User: How does this antibody Fv sit on its target, a PncC family amidohydrolase from Albibacterium?

Target: MAKKNAEKSLYDKNDLQSIASFLIKSKATLSVAESVTSGCLQTAFSLAEGATMFFQGGITVYQGGQKTRILDVEPIYGEHNEFVNSQVACQMALGANKLFLSKYAIAITGFTQQIPDHEFKNPYAYYAIAKDREIVLEGYIEAVKDDSFSIQECYTQQILKLFKNLLNGD

Starting design: VH: QVQLVQSGAEVKKPGSSVKVSCKASGYNFNRGSIHWVRQAPGQGLEWMGWINPVDGQTQYNEKFKGRVTITADKSTSTAYMELSSLRSEDTAVYYCARMLFLKDYWGQGTTVTVSS VL: DIQMTQSPSSLSASVGDRVTITCKASQNIYSFLAWYQQKPGKAPKSLISSASKLQSGVPSRFSGSGSGTDFTLTISSLQPEDFATYFCQQHDRIRLTFGQGTKVEIK

Advisor: All structures and binding outcomes here are computed, not measured. Numbering runs sequentially along each chain, not by an antibody scheme.

The heavy chain covers the target's strand from Ile135 to Tyr140 and helix residues including Cys90, Leu94, Leu162 and Leu166. The light chain reaches target loops around His80 and Glu119. This design is the first reference, the running best against which each candidate is compared.

User: What does heavy-chain Leu100Ile + light-chain Tyr30Leu do?

Advisor: Predicted affinity is far lower. Leu100 in CDR-H3 lies along target residues Ile135 to Glu138, and Tyr30 in CDR-L1 rests on the target's Glu79 and His80. The candidate has no reliable pose, and the two effects cannot be separated.

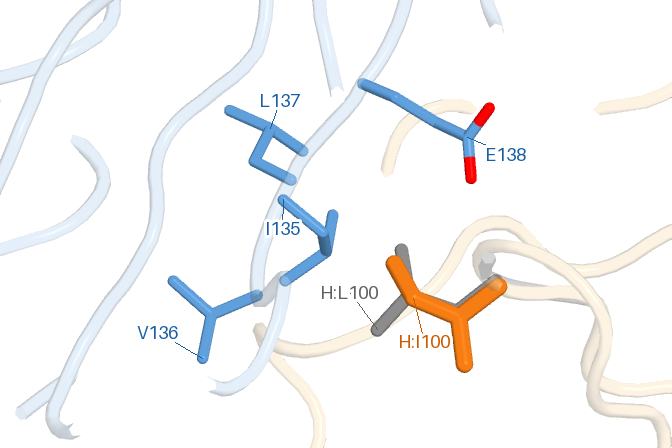
Heavy-chain Leu100Ile by target Ile135 to Glu138, with the old side chain gray, the new orange and the target blue. These views use one predicted model apiece and draw its polar contacts as dashes; the text counts only contacts that most of the models share.

User: And light-chain Arg93Gln?

Advisor: Predicted binding is essentially unchanged, so the reference stays. Either side chain at this CDR-L3 position leans on target Glu119, suggesting that the positive charge adds little.

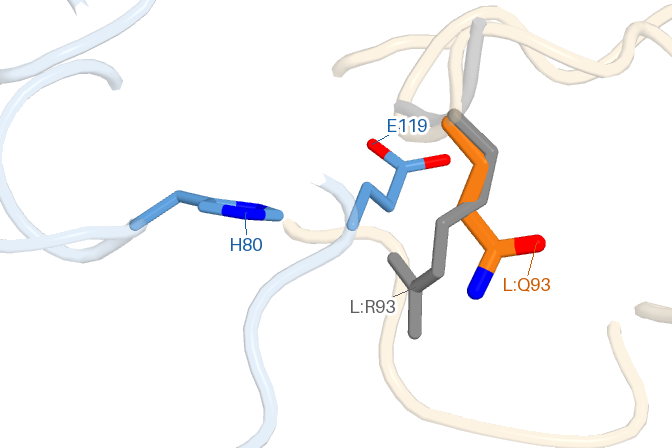
Light-chain Arg93Gln near target His80 and Glu119.

User: What about heavy-chain Phe101Tyr?

Advisor: This is a better predicted binder and becomes the reference. The CDR-H3 ring still sits against the target's Cys90, Leu94 and Ile135, and the backbone still hydrogen-bonds to Glu138. Its contact with target Gln87 goes, as does that of heavy-chain Val54 with target Leu166. The added hydroxyl shows no bond to the target, so the contacts leave the gain unexplained.

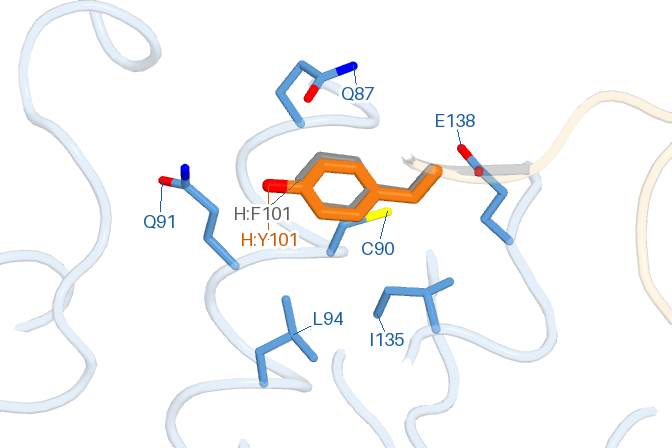
Heavy-chain Phe101Tyr among target Gln87, Cys90, Leu94 and Ile135.

User: How does heavy-chain Gly32Glu + light-chain Tyr30Phe fare?

Advisor: The calculation strongly disfavors it. Gly32 in CDR-H1 only grazes target Val136 and Leu137, where a charged side chain may not fit. Tyr30, beside target Glu79 and His80, also loses its hydroxyl. With no dependable pose, the cause stays open.

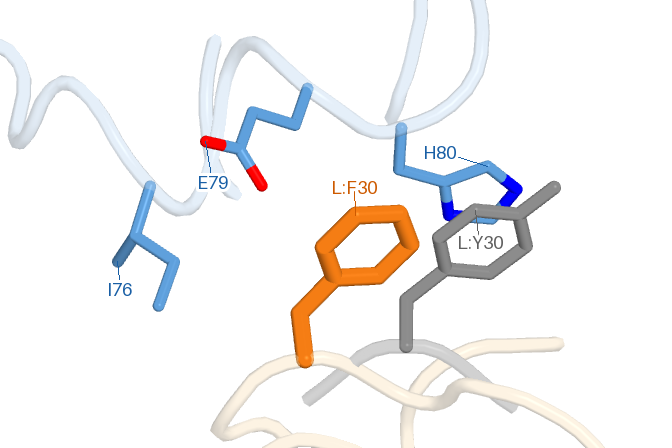
Light-chain Tyr30Phe near target Ile76, Glu79 and His80.

User: And heavy-chain Val54Tyr?

Advisor: It is expected to reduce affinity sharply. Val54 in CDR-H2 nestles against target Leu137 and Leu162, its backbone hydrogen-bonding to Asn165. Tyrosine yields no convincing pose, perhaps because the ring is too large for this spot.

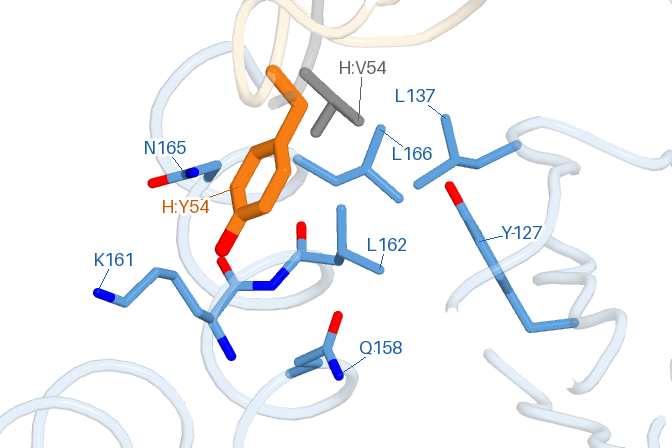
Heavy-chain Val54Tyr laid onto the earlier pose, by target Leu137, Leu162 and Asn165.

User: What happens with heavy-chain Leu100Tyr + light-chain Ser31Leu?

Advisor: The result is a much poorer predicted binder. Both side chains grow, one along target Ile135 to Glu138 and the other, in CDR-L1, beside target Tyr77. Crowding at either is plausible, but no trustworthy pose shows it.

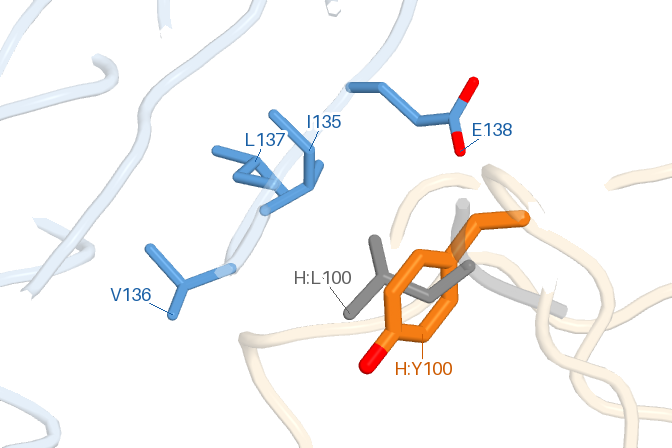
Heavy-chain Leu100Tyr by target Ile135 to Glu138.

User: What about heavy-chain Val54Phe?

Advisor: It is predicted to diminish binding. The ring touches target Leu137, Leu162, Asn165 and Leu166, but the backbone bond to Asn165 disappears. Heavy-chain Asn28 and Asn52 lose hydrogen bonds to target Asp170 and Tyr127, and heavy-chain Asp55 leaves target Leu162. The extra bulk seems to displace its neighbors.

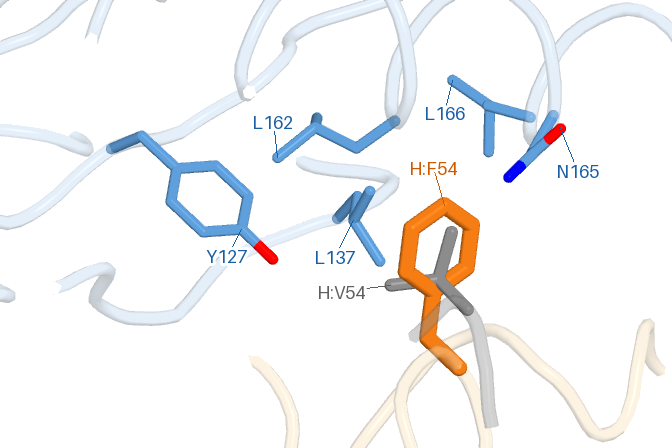
Heavy-chain Val54Phe among target Leu137, Leu162, Asn165 and Leu166.

User: And heavy-chain Gly32Asp + Leu100Thr?

Advisor: Predicted affinity is much lower. Both substitutions put polar groups beside target Val136 and Leu137, and threonine offers less nonpolar surface than leucine. Either could be costly, though no firm pose emerges to check.

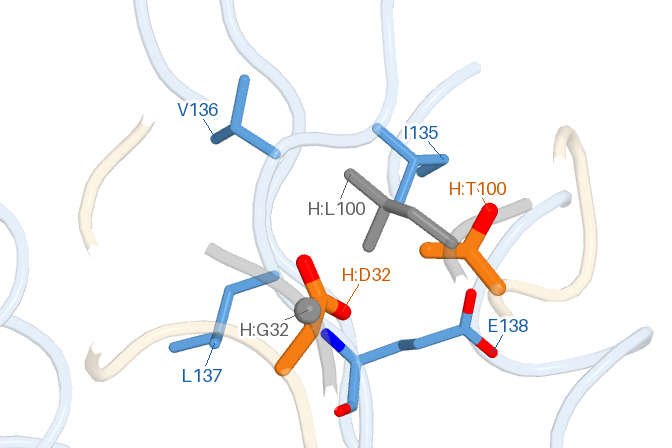
Heavy-chain Gly32Asp + Leu100Thr laid onto the earlier pose, by target Ile135 to Glu138.

User: How about heavy-chain Val54Phe + Leu100Gly?

Advisor: This pair is heavily disfavored by the calculation and has no credible pose. Val54Phe alone costs less, so removing the leucine that covers target Ile135 to Glu138 probably adds to the damage.

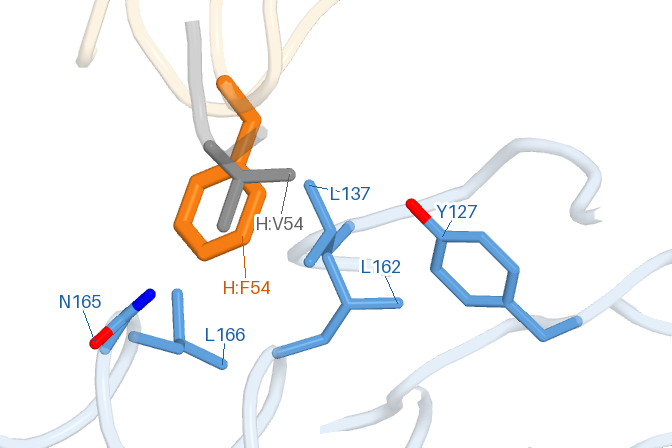
Heavy-chain Val54Phe by target Tyr127, Leu137 and Leu162.

User: And heavy-chain Val54Phe + Tyr101Phe?

Advisor: It is a far poorer predicted binder, without a reliable pose. It combines the bulky ring at 54 with a return to phenylalanine against target Cys90, Leu94 and Ile135. Each is the less favored choice alone, and the penalties may compound.

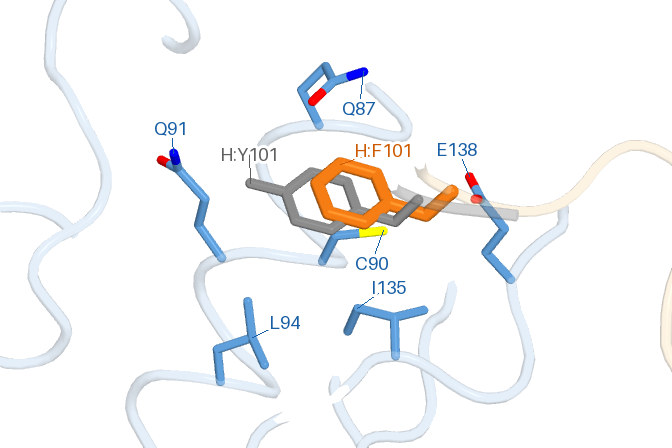
Heavy-chain Tyr101Phe among target Cys90, Leu94 and Ile135.

User: What does heavy-chain Arg31Tyr + light-chain Tyr30Arg do?

Advisor: It is expected to enhance affinity, and both substitutions enter the reference. In CDR-H1, Arg31 touches target Val136 and forms a salt bridge with Asp170, but sits near the like-charged Lys131. Tyrosine hydrogen-bonds to both charged residues and rests on Val136, Leu166 and Asp170, plausibly relieving repulsion.

Light-chain Arg30 trades target Glu79 and His80 for contact with Ile76 and hydrogen bonds to the backbone of Glu82 and Val84, a natural role for its many donors. Light-chain Asp92 also gains a hydrogen bond to target Asn85. Neither substitution can take sole credit.

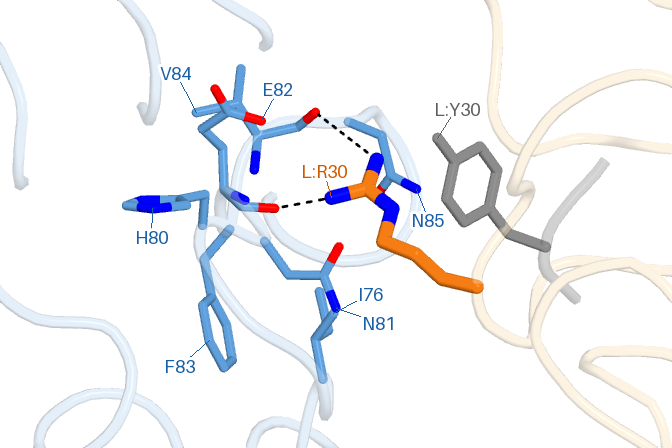
Light-chain Tyr30Arg near target Ile76, Glu82 and Val84.

User: What about heavy-chain Leu100Ile alone?

Advisor: Predicted affinity is about level, and the reference keeps leucine. Isoleucine still covers target Ile135 to Leu137, giving up only Glu138, so a similar aliphatic side chain appears to serve. This casts suspicion on light-chain Tyr30Leu in the first candidate, although the background differs.

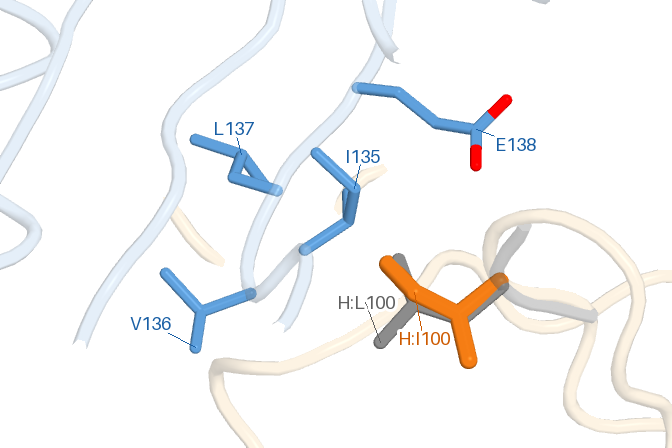
Heavy-chain Leu100Ile by target Ile135 to Glu138.

User: And heavy-chain Asn28Gly + light-chain Phe32Gln?

Advisor: The pair is predicted to diminish binding greatly. Glycine in CDR-H1 loses the hydrogen bonds to target Asp170 and the Gly169 backbone. In CDR-L1, glutamine stays against target Asn85 and Gln87 and hydrogen-bonds to the latter, but leaves Ile76. Heavy-chain Tyr101 also loses target Gln87 and Gln91, and light-chain Asp92 its bond to Asn85. The new contacts, including one from heavy-chain Asn30 to target Asn165, apparently cannot compensate.

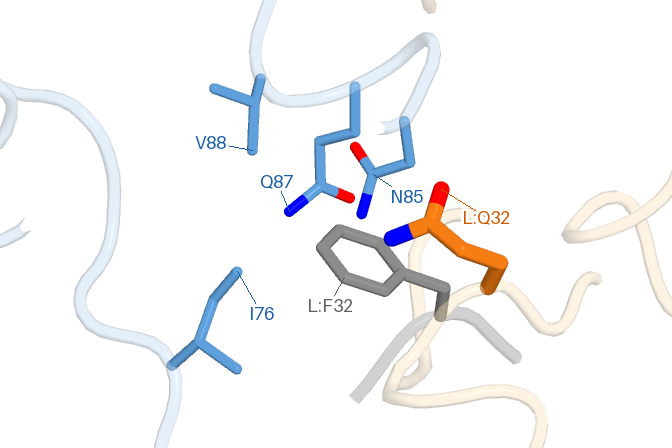
Light-chain Phe32Gln near target Ile76, Asn85 and Gln87.

User: How does heavy-chain Asn52Ile fare?

Advisor: Predicted affinity is far lower. Asn52 in CDR-H2 hydrogen-bonds to target Tyr127, which isoleucine's side chain cannot do. That loss or the branched shape may be why no dependable pose appears.

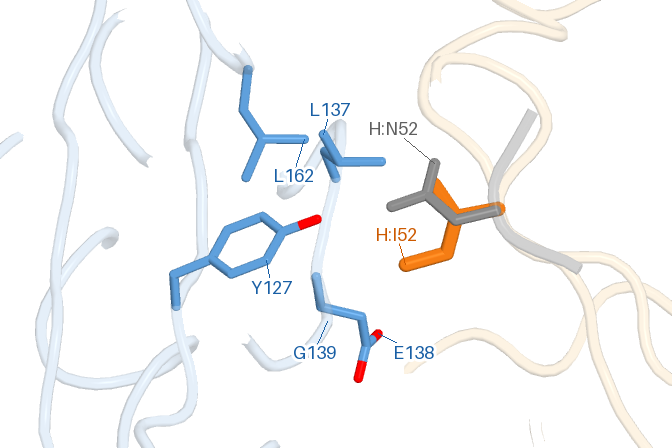
Heavy-chain Asn52Ile laid onto the earlier pose, by target Tyr127 and Leu137.

User: And heavy-chain Tyr101Gln?

Advisor: The calculation disfavors it. In the current reference, tyrosine touches target Gln87, Cys90, Gln91, Leu94 and Ile135. Glutamine adds hydrogen bonds to Gln87 and Glu138 but leaves Gln91 and Leu94, while light-chain Arg30 loses its bond to target Val84. Filling this partly nonpolar site seems to matter more than extra polar bonds.

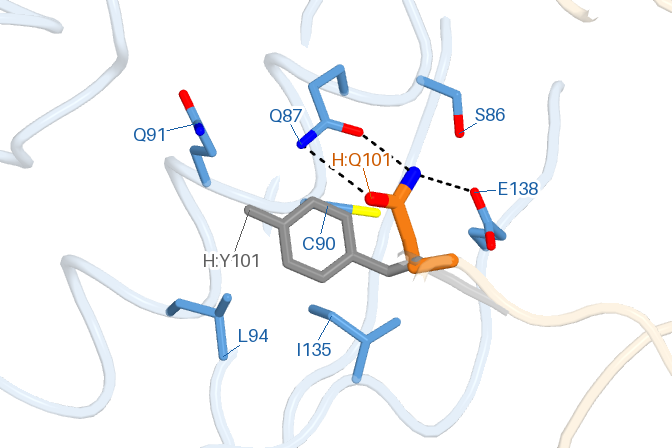
Heavy-chain Tyr101Gln among target Gln87, Gln91, Leu94 and Glu138.

User: What about heavy-chain Val54Trp + light-chain Ile94Tyr?

Advisor: This is expected to reduce affinity severely. Val54 now lies against target Leu137 and Asn165. Ile94 in CDR-L3 touches target Glu119, Phe120 and Tyr140, with a backbone bond to Glu119. No convincing pose results. The other rings tried at 54 make tryptophan suspect, but the tyrosine's share is unknown.

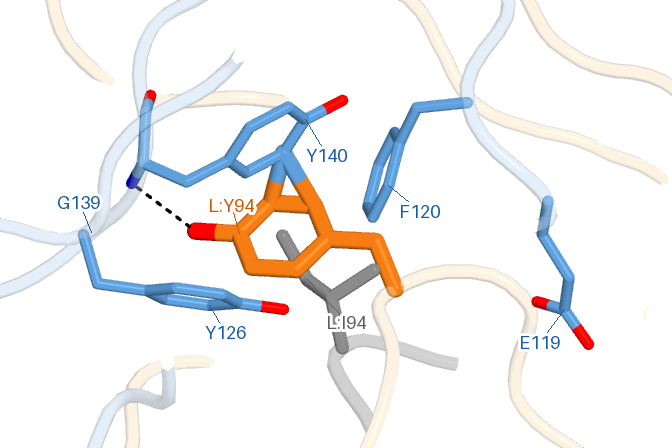
Light-chain Ile94Tyr by target Glu119, Phe120 and Tyr140.

User: And light-chain Phe32Arg?

Advisor: It is a poorer predicted binder. Arginine hydrogen-bonds to target Asn85 but gives up the ring's contacts with Ile76 and Gln87. Heavy-chain Tyr101 again loses target Gln87 and Gln91, and heavy-chain Gln57 stops packing against target Tyr140. The phenylalanine may help seat both chains.

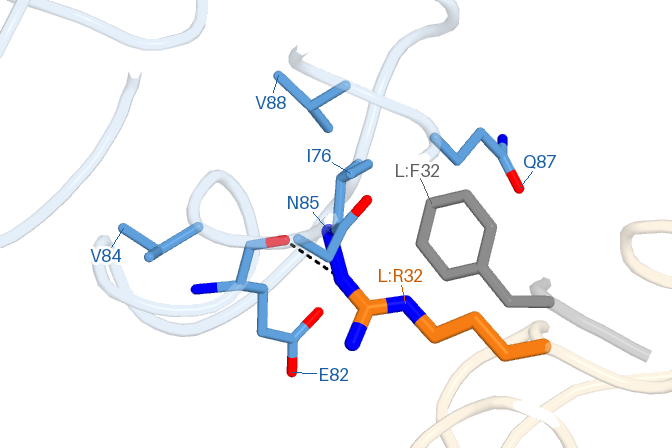
Light-chain Phe32Arg near target Ile76, Asn85 and Gln87.

User: Which design comes out best, and what does this target want?

Advisor: The best carries heavy-chain Arg31Tyr + Phe101Tyr and light-chain Tyr30Arg. It is a far better predicted binder than the start, with a confidently modelled interface.

Final design: VH: QVQLVQSGAEVKKPGSSVKVSCKASGYNFNYGSIHWVRQAPGQGLEWMGWINPVDGQTQYNEKFKGRVTITADKSTSTAYMELSSLRSEDTAVYYCARMLYLKDYWGQGTTVTVSS VL: DIQMTQSPSSLSASVGDRVTITCKASQNIRSFLAWYQQKPGKAPKSLISSASKLQSGVPSRFSGSGSGTDFTLTISSLQPEDFATYFCQQHDRIRLTFGQGTKVEIK

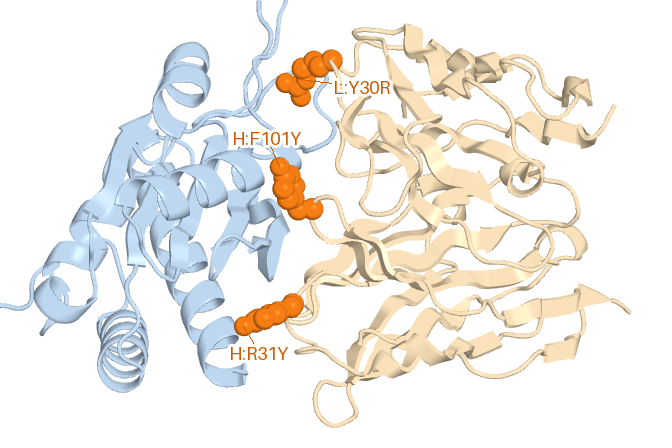
The whole final complex, target pale blue and binder pale orange, with changed side chains as orange spheres.

On the heavy chain, the predictions favor leucine or isoleucine at 100 along the target's Ile135 strand, tyrosine at 101 against Cys90 and Leu94, compact valine at 54, and asparagine at 52 for Tyr127. On the light chain, they favor phenylalanine at 32 against target Ile76 and Gln87. Heavy-chain Tyr31, linking target Lys131 and Asp170, and light-chain Arg30, bonding to target loop backbone, are supported as a pair.

The calculations argue against aromatic rings at heavy-chain 54 and against trading the rings at heavy-chain 101 or light-chain 32 for flexible polar side chains, even when hydrogen bonds are gained. Keeping heavy-chain Gly32 and Asn28 and light-chain Ile94 also looks prudent, though that evidence comes only from paired substitutions.